# Supplementary Note: Stepwise Editing of a Nanobody Against a HEPN Domain-Containing Protein

## The starting interface

The target was a HEPN domain-containing protein, and the binder was a nanobody of 125 residues. No laboratory measurements stand behind this note: the structures and the effects on binding alike are computational predictions. Residues are numbered sequentially along each chain as shown, not by an antibody scheme.

Target sequence: MNHHDEASLRSAISRAYYGVFCISRNKKDFKNYKLKKGENIHRIIINKYKNSHDNNEKIVGKYLDDLRRNRNYSDYDEDKTIDFELAQRVLIKTKKILDNLGIKL

Starting nanobody: QVQLQESGGGLVQAGGSLRLSCAASGGTFSGFPMGWFRQAPGKEREFVAASSWSGGSTYYADSVRGRFTISRDNAKNTVYLEMNSLKPEDTAVYYCAAAIGFIGFLRRPENVAFWGQGTQVTVSS

Predicted complex (target, then binder):
């Protein structure tokens, strides 16, 4: 019995984003950062990468932003198609993030 | 329709060997980290072994390290688990798994995106 229904895939896509987000946050030493009122830790970390002078970090920021949007679709938009092709696109982006963070795949 | 199908399970005496196969169809899994989990009666599904998409990195549960070997043949869209020196406590349903992310995601069943149907392995004393 195969268990790759839409709900399982939706959860896996969301977890893929959170996984690489947490790694990226930790590389910036933000694991213990205390949020101020009105702050969004995802926006803070993504902007730190996107505004970096390091081209590899800029790429990390771009793909984190892309994945964050995909996660929002998988969590909240029932009209978004959650299929194997989306899973492959998310996989490619997570590999690019990890590669540009210097994490061996 | 994307499917993972295990084969190679069965009954074997303690000390024996089995080779499990997991053939993927309906989609190419060469870019995905893949691995094996197992579930004994009354227990939670637990991690056994994982391979990166290239096969260059592998991880094993401590209970199987040195006895089990994971490998993959991406041209055949297949992942294998070679099990040696089998013990009665290895008795379980073995599940093939693929995750979206890196190989470390396969350490937790919650991160698995695609599961196989399972194949029974029974090790008699």
């Amino acid at each position: 019995m195969n268990h790759h229904d839409e709900a399982s895939l939706r959860s896996a896509i969301s977890r893929a984003y959170y996984g690489v987000f947490c790694i990226s946050r930790n590389k910036k030493d933000f694991k213990n950062y205390k949020l101020k009122k009105g702050e969004n830790i995802h926006r803070i970390i993504i902007n730190k990468y996107k505004n970096s002078h390091d081209n590899n970090e800029k790429i990390v920021g771009k793909y984190l932003d892309d994945l964050r949007r995909n996660r929002n679709y998988s969590d909240y938009d029932e009209d978004k198609t959650i299929d194997f092709e989306l899973a492959q696109r998310v996989l490619i982006k997570t590999k690019k993030i990890l590669d540009n963070l210097g994490i061996k795949l | 329709q994307v499917q993972l199908q295990e084969s190679g399970g069965g009954l074997v005496q303690a000390g024996g060997s089995l080779r499990l196969s997991c053939a993927a169809s309906g989609g190419t899994f060469s870019g995905f980290p893949m691995g094996w989990f197992r579930q004994a009666p009354g227990k939670e599904r637990e991690f056994v072994a994982a391979s990166s998409w290239s096969g260059g990195s592998t991880y094993y549960a401590d209970s199987v390290r040195g006895r089990f070997t994971i490998s993959r043949d991406n041209a055949k869209n297949t992942v294998y688990l070679e099990m040696n020196s089998l013990k009665p406590e290895d008795t379980a349903v073995y599940y093939c798994a693929a995750a979206i992310g890196f190989i470390g995601f396969l350490r937790r069943p919650e991160n698995v995106a695609f599961w196989g149907q399972g194949t029974q392995v029974t090790v008699s004393s």

In the starting model, the nanobody's CDR3 supplied most of the contact. Ile100 sat among target residues Ala12, Ile13, Ala16, Ala87, Val90 and Leu91, while Phe102 reached Ile23 and Leu98. Phe105 covered Arg15, Ala16 and Gly19, and Phe114 met His4, Leu9, Phe84 and Ala87. From CDR1, Phe29 and Phe32 both leaned on the target's Phe84, with Phe32 also reaching Gln88 and Leu91. Trp53 in CDR2 lay against Lys95. Framework residues Val2, Gln3, Leu4 and Gln117 touched the target's first residues and Phe84. Each step below edited the incumbent, the best design up to that point.

## CDR1 and the two ends of CDR3

The first step put leucine in place of Pro33 in CDR1 and serine in place of Phe114 in CDR3. Together they were predicted to weaken binding greatly, so the incumbent stood. Pro33 had only grazed the target's Leu91, whereas Phe114 had filled a patch formed by His4, Leu9, Phe84 and Ala87. The model found no trustworthy placement for the pair. Serine is small and polar, so losing the ring's apolar bulk probably mattered, though the two edits were not separated.

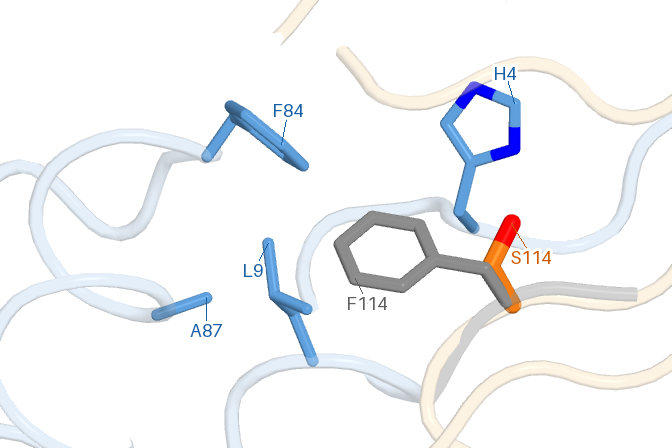
Serine in place of the binder's Phe114, laid onto the earlier pose, with the old side chain in gray, the new one in orange, and target residues His4, Leu9, Phe84 and Ala87 in blue. These views use one predicted model apiece and draw its polar contacts as dashes; some don't hold up in repeat predictions, and the text doesn't count them.

The second step put proline in place of Ile103, in the middle of CDR3. Predicted affinity was essentially unchanged, and the edit was not kept. Ile103 had made no lasting contact with the target, and proline merely brushed Leu105. Gln117 lost its contact with Met1 in the new model. With so little contact at position 103 before or after, a neutral result is unsurprising.

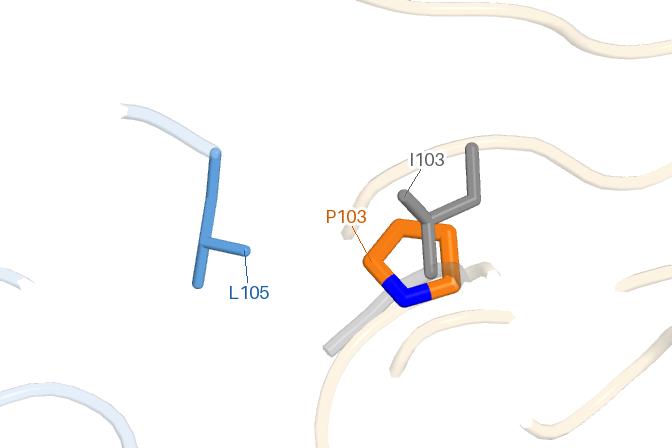
Proline in place of the binder's Ile103, shown with target residue Leu105.

## CDR2 and the middle of CDR3

The third step paired phenylalanine in place of Trp53 with leucine in place of Phe105. The pair was predicted to strengthen binding, and both edits were carried forward. Phe53 still lay against the target's Lys95, as the tryptophan had. Leu105, by contrast, lost the close contact that Phe105 had made with Arg15, Ala16 and Gly19, and Gln117 again let go of Met1. The contacts therefore do not explain the gain, and neither edit can be credited alone.

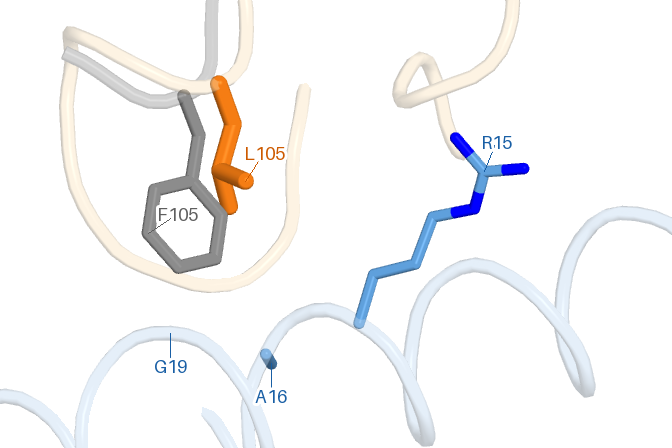
Leucine in place of the binder's Phe105, shown with target residues Arg15, Ala16 and Gly19.

The next step put serine in place of Gly31 in CDR1 and tyrosine in place of Phe114. This combination was expected to reduce affinity severely, and the incumbent was retained. Gly31 had made only slight contact with Leu91 and Lys95, while Phe114 rested on Leu9, Phe84 and Ala87. No reliable pose emerged for the double variant. Tyrosine keeps the ring but adds a polar hydroxyl, which may suit that largely apolar patch poorly; serine at position 31 could also have contributed.

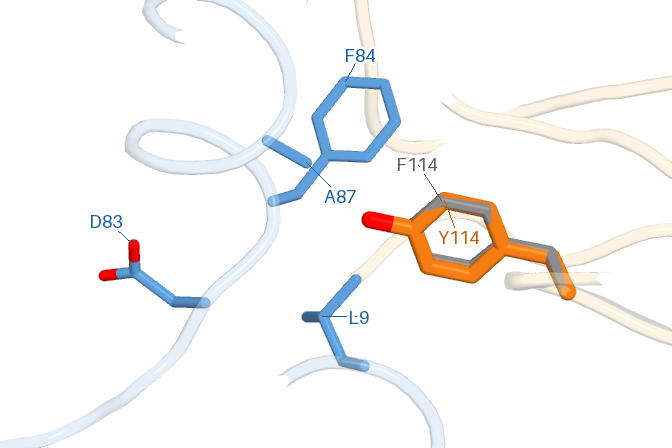
Tyrosine in place of the binder's Phe114, laid onto the earlier pose, with target residues Leu9, Asp83, Phe84 and Ala87.

Alanine in place of Ile103 and isoleucine in place of Val112 came next, both in CDR3. They were predicted to enhance affinity and became part of the incumbent. Ile103 had just touched Leu105, and Ala103 gave that up. Ile112 came within slight reach of Ser8 and Ala12, which Val112 had not touched, and Phe53 now met Leu105. The slightly larger apolar side chain at 112 may have helped, but the edits arrived together and the contact changes were small.

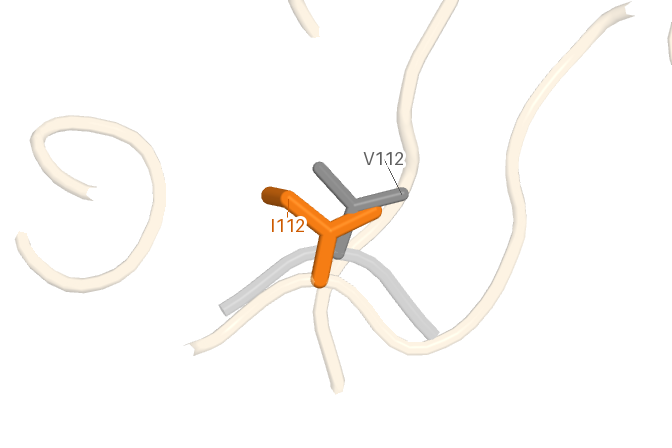
Isoleucine in place of the binder's Val112, a position with no target residue close enough to be drawn.

## The aromatic side chains of CDR1 and CDR3

The following step put leucine in place of Gly31 and isoleucine in place of Phe102. A large loss of binding was predicted, and neither edit was kept. Phe102 had occupied a groove lined by the target's Gly19, Val20, Ile23 and Leu98, while Gly31 made only light contact with Leu91 and Lys95. The variant's placement could not be trusted. Isoleucine is apolar but lacks a flat ring, so it may have filled the groove less well; the leucine at 31 leaves that uncertain.

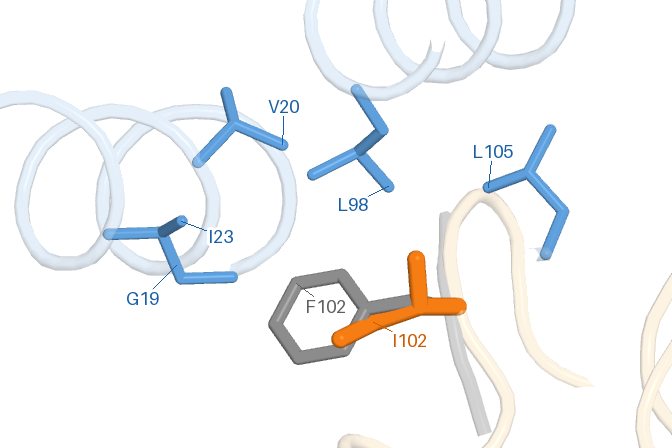
Isoleucine in place of the binder's Phe102, laid onto the earlier pose, with target residues Gly19, Val20, Ile23, Leu98 and Leu105.

Isoleucine in place of Phe32 was then combined with histidine in place of Phe114. Binding was predicted to weaken greatly, leaving the incumbent as it was. Phe32 had touched the target's Phe84, Gln88 and Leu91, and Phe114 had touched His4, Leu9, Phe84 and Ala87. Both aromatic side chains met Phe84, and the model lost a dependable pose when both were replaced. Histidine is more polar than phenylalanine and isoleucine has no ring, so either change could plausibly have hurt.

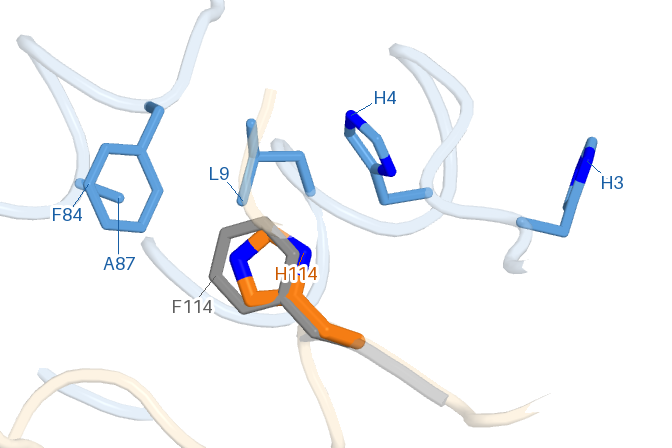
Histidine in place of the binder's Phe114, laid onto the earlier pose, with target residues His3, His4, Leu9, Phe84 and Ala87.

Isoleucine in place of Phe32 was tried again, now with threonine in place of Ser54 in CDR2. The expected drop in affinity was again large, and the incumbent remained. Ser54 had only skimmed Leu105, while Phe32 held its contacts with Phe84, Gln88 and Leu91. Once more the pose was unreliable. Loss of the aromatic ring at position 32 is a plausible cause, since it was common to both steps, but neither tested it alone.

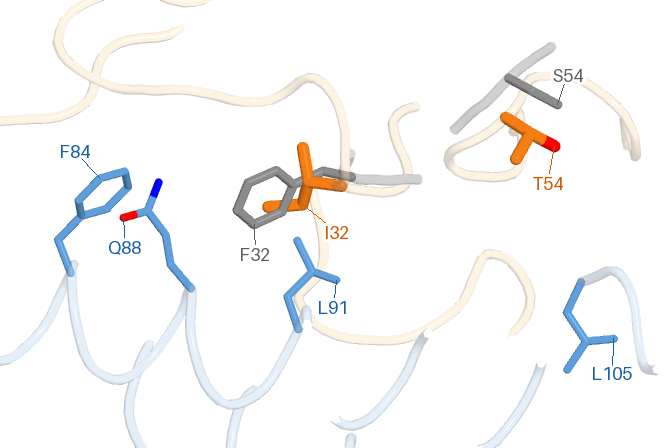
Isoleucine in place of the binder's Phe32 and threonine in place of its Ser54, shown with target residues Phe84, Gln88, Leu91 and Leu105.

## CDR2, Gly31 and Gly101

A single edit followed: methionine in place of Phe53. It was predicted to weaken binding, so Phe53 stayed. Phe53 had reached both Lys95 and Leu105 on the target; Met53 kept the first contact and lost the second. Methionine is apolar but not aromatic, and the lost contact with Leu105 probably accounts for some of the decline.

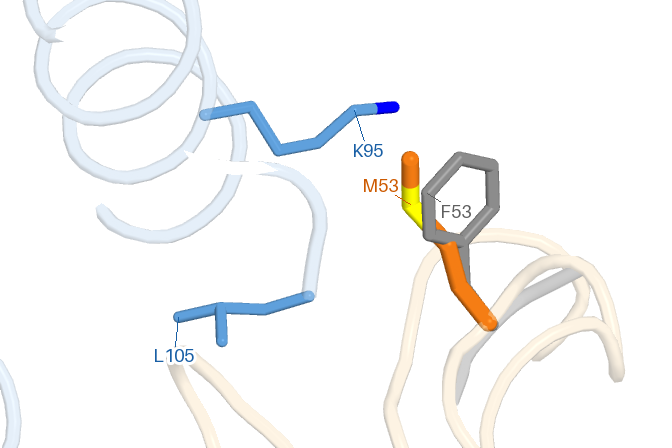
Methionine in place of the binder's Phe53, shown with target residues Lys95 and Leu105.

The next step put glutamate in place of Gly31 and tryptophan in place of Gly101 in CDR3. Affinity was expected to fall steeply, and both glycines were retained. Gly31 lay near Leu91 and Lys95, and Gly101 near Leu91 and Thr94, each in slight contact. The variant gave no pose worth relying on. Tryptophan is very large and may not have fitted where glycine had sat close to the target, though the edit at 31 cannot be excluded as a cause.

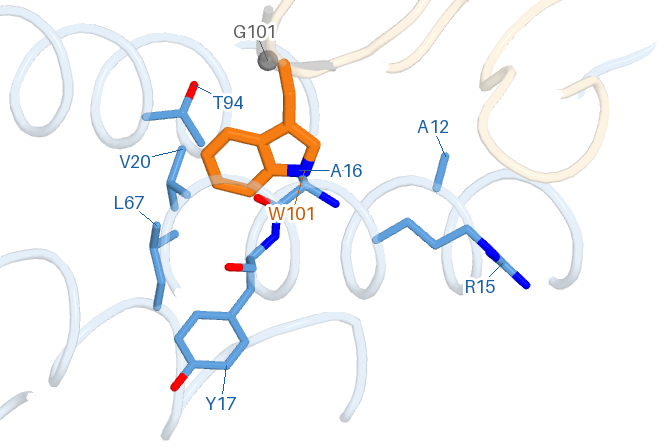
Tryptophan in place of the binder's Gly101, laid onto the earlier pose, with target residues Ala12, Arg15, Ala16, Tyr17, Val20, Leu67 and Thr94.

Alanine in place of Gly101 was then tested by itself. It was predicted to strengthen binding and was carried into the incumbent. Glycine had merely brushed Leu91 and Thr94, whereas Ala101 settled firmly against Thr94. A single methyl group probably added contact without demanding much room.

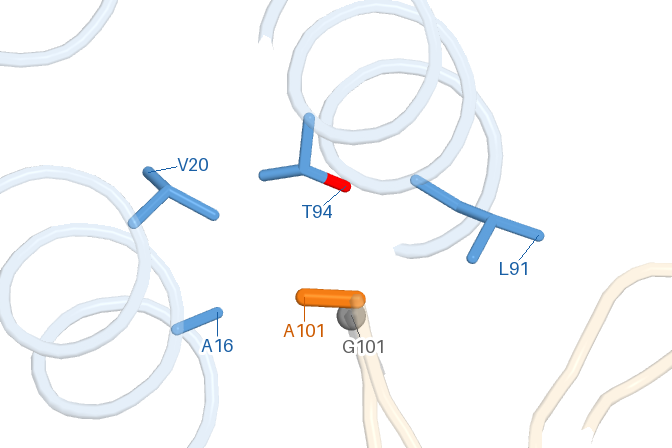
Alanine in place of the binder's Gly101, shown with target residues Ala16, Val20, Leu91 and Thr94.

Valine in place of Gly31 was also a lone edit. It was expected to reduce affinity, and the glycine was restored. Val31 made fuller contact with Leu91 than glycine had, and Ala101 gained contact with Ala16, while Gln117 lost Asn2. More contact at the edited site did not bring better predicted binding. Glycine's unusual backbone freedom may be useful here, but the contacts do not show it.

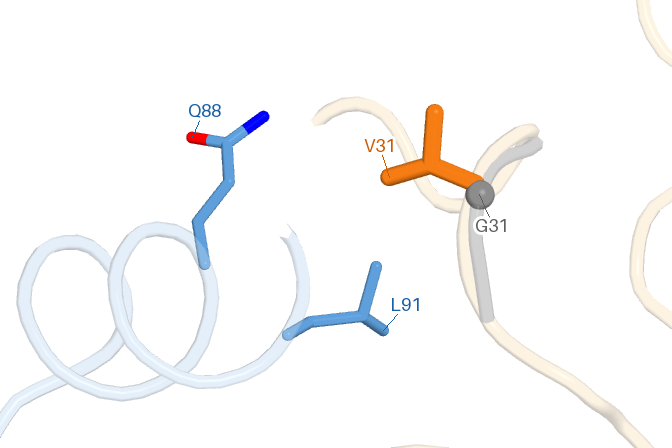
Valine in place of the binder's Gly31, shown with target residues Gln88 and Leu91.

## The Phe84 contacts and the CDR3 core

Tyrosine in place of Phe29 was next joined to valine in place of Phe32. Binding was predicted to suffer a large loss, and neither edit advanced. Phe29 had rested on the target's Phe84, and Phe32 had covered Phe84, Ala87, Gln88 and Leu91. The model offered no dependable arrangement afterwards. Valine is smaller and not aromatic, so it probably could not replace the ring at 32; the share due to Tyr29 is unknown.

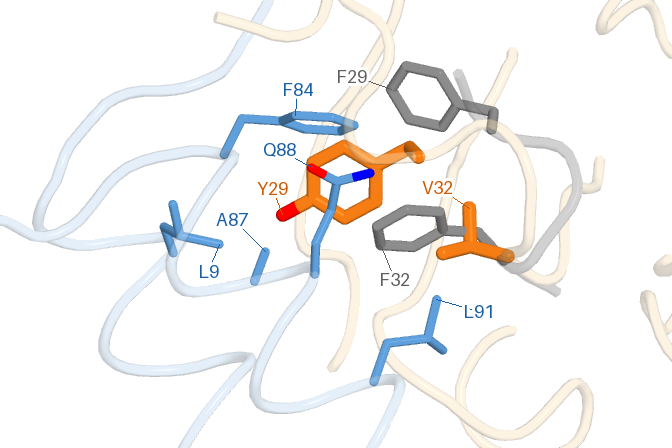
Valine in place of the binder's Phe32 and tyrosine in place of its Phe29, laid onto the earlier pose, with target residues Leu9, Phe84, Ala87, Gln88 and Leu91.

Leucine in place of Thr28 in CDR1 was tried alone. It was predicted to weaken binding greatly, and the threonine was kept. Thr28 had touched Phe84 and Gln88 only lightly, and the variant yielded no trustworthy pose. Such slight contacts do not explain so large an effect.

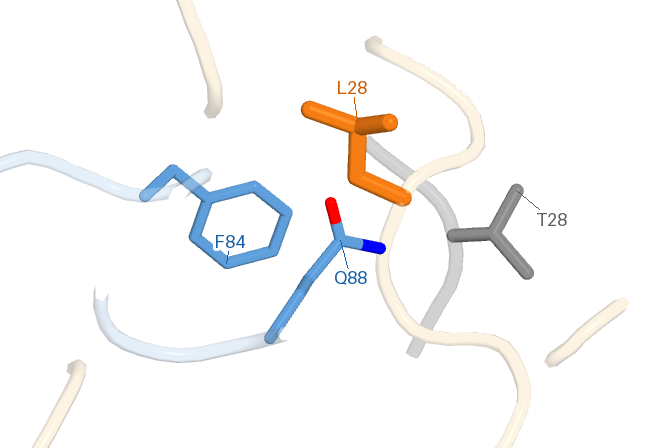
Leucine in place of the binder's Thr28, shown with target residues Phe84 and Gln88.

The next step combined tyrosine in place of Phe102 with methionine in place of Ile112. A severe loss of affinity was expected, and the incumbent held. Tyr102's side chain formed a hydrogen bond to the backbone of the target's Leu91 and touched Leu91, Thr94, Lys95, Leu98 and Leu105, but Phe102's contacts with Gly19, Val20 and Ile23 were gone. The whole pose shifted: Pro33 gained Leu91, while Val2 lost its backbone hydrogen bond to His4, Ala101 lost Thr94 and Asn111 lost Arg15. Met112 touched Ser8 and Ala12 as slightly as Ile112 had. The new hydrogen bond probably did not repay the lost apolar contact.

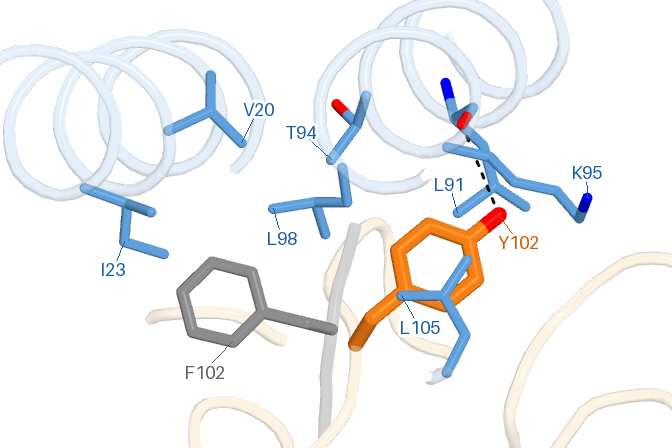
Tyrosine in place of the binder's Phe102, shown with target residues Val20, Ile23, Leu91, Thr94, Lys95, Leu98 and Leu105.

Glycine in place of Ser54 was then paired with arginine in place of Ala101. The pair was predicted to weaken binding greatly, and Ala101 and Ser54 remained. Ala101 had sat against Thr94, and Ser54 had grazed Leu105; no reliable pose replaced these contacts. Arginine is long and positively charged, and the target's Lys95 is nearby, so bulk or like charge may have been costly. The glycine at 54 adds doubt.

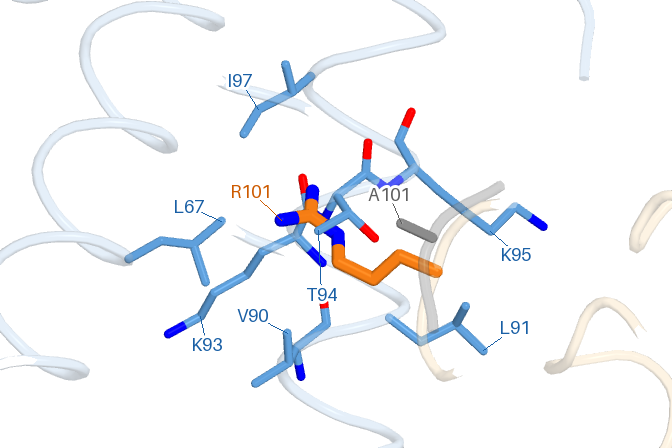
Arginine in place of the binder's Ala101, laid onto the earlier pose, with target residues Leu67, Val90, Leu91, Lys93, Thr94, Lys95 and Ile97.

Alanine in place of Gly31 and valine in place of Ile100 came next. Together they were expected to cut affinity heavily, and neither was kept. Ile100 had touched Ala12, Ile13, Ala16, Ala87, Val90 and Leu91; Val100 kept only Ala16, Val90 and Leu91. Ala31 still brushed Leu91 but no longer Lys95. Ala101 gained Ala16, while Val2 lost its backbone hydrogen bond to His4 and Phe114 lost contact with His4. Valine's shorter side chain probably left the apolar site less well filled, although Ala31 may share the cost.

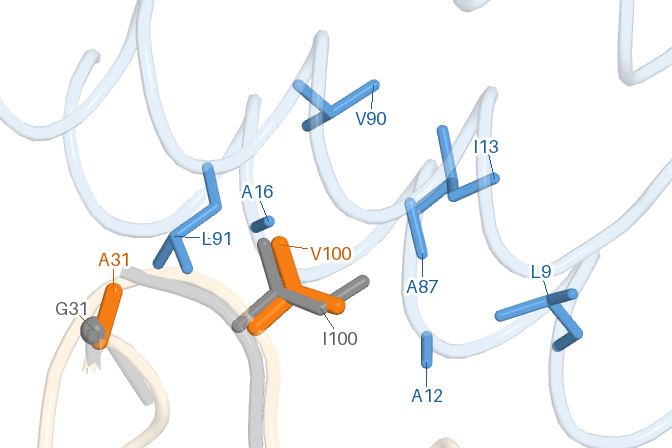
Valine in place of the binder's Ile100 and alanine in place of its Gly31, shown with target residues Leu9, Ala12, Ile13, Ala16, Ala87, Val90 and Leu91.

Leucine in place of Phe32 was then joined to glutamine in place of Asn111 in CDR3. Predicted binding dropped sharply, and the incumbent stood. Phe32 had covered Phe84, Ala87, Gln88 and Leu91, while Asn111 had lain against Arg15. The model could not place the variant dependably. Leucine is apolar but has no ring, which may have cost the contact with Phe84; the effect of Gln111 was not isolated.

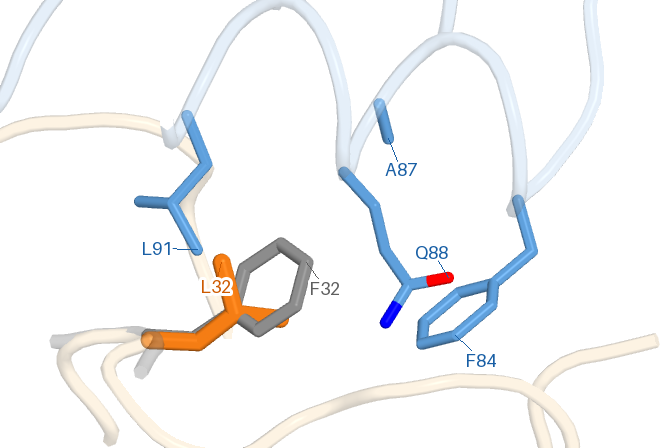
Leucine in place of the binder's Phe32, laid onto the earlier pose, with target residues Phe84, Ala87, Gln88 and Leu91.

## The assembled complex

The overall best design was the incumbent after alanine replaced Gly101. It carried Phe53, Ala101, Ala103, Leu105 and Ile112, and its predicted binding was far stronger than the starting design's. The modelled interface was only moderately confident.

Final nanobody: QVQLQESGGGLVQAGGSLRLSCAASGGTFSGFPMGWFRQAPGKEREFVAASSFSGGSTYYADSVRGRFTISRDNAKNTVYLEMNSLKPEDTAVYYCAAAIAFAGLLRRPENIAFWGQGTQVTVSS

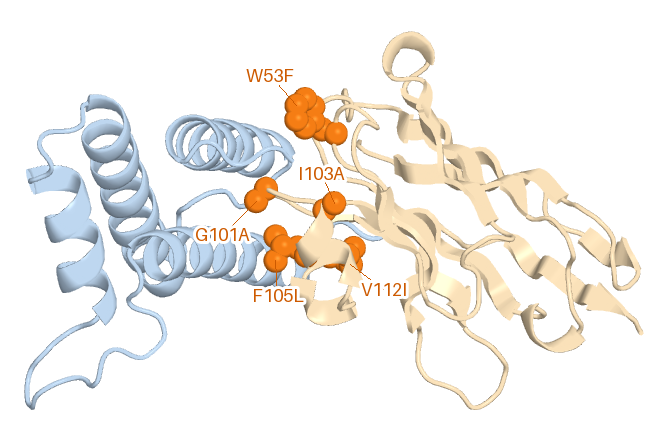
The whole final complex, with the target in pale blue, the binder in pale orange, and the side chains that differ from the start as orange spheres.

## What this target wants from a binder

The predictions favor an apolar, largely aromatic surface against the target's helices. Phe32 and Phe114 should stay phenylalanine: isoleucine, valine and leucine all accompanied large losses at 32, as did serine, tyrosine and histidine at 114, though always alongside another edit. Phe102 likewise appears to suit its groove better than isoleucine or tyrosine, with the same reservation. Ile100 fills a broad apolar site that valine covered less completely.

Position 101 calls for something small. Alanine alone improved predicted binding, whereas tryptophan and arginine came with severe losses in paired edits. Gly31 is best left alone: valine by itself was predicted to hurt, and every paired replacement also failed. Thr28 should stay too, although its light contacts do not say why. At position 53, phenylalanine is favored over methionine; its advantage over tryptophan was seen only together with Leu105.

Positions 103 and 112 are less settled, since alanine and isoleucine there gained only as a pair. The main things to avoid are polar groups at Phe114, loss of the ring at Phe32, and bulk at Gly31 or position 101. A new hydrogen bond or extra contact is not enough by itself if the surrounding fit is lost.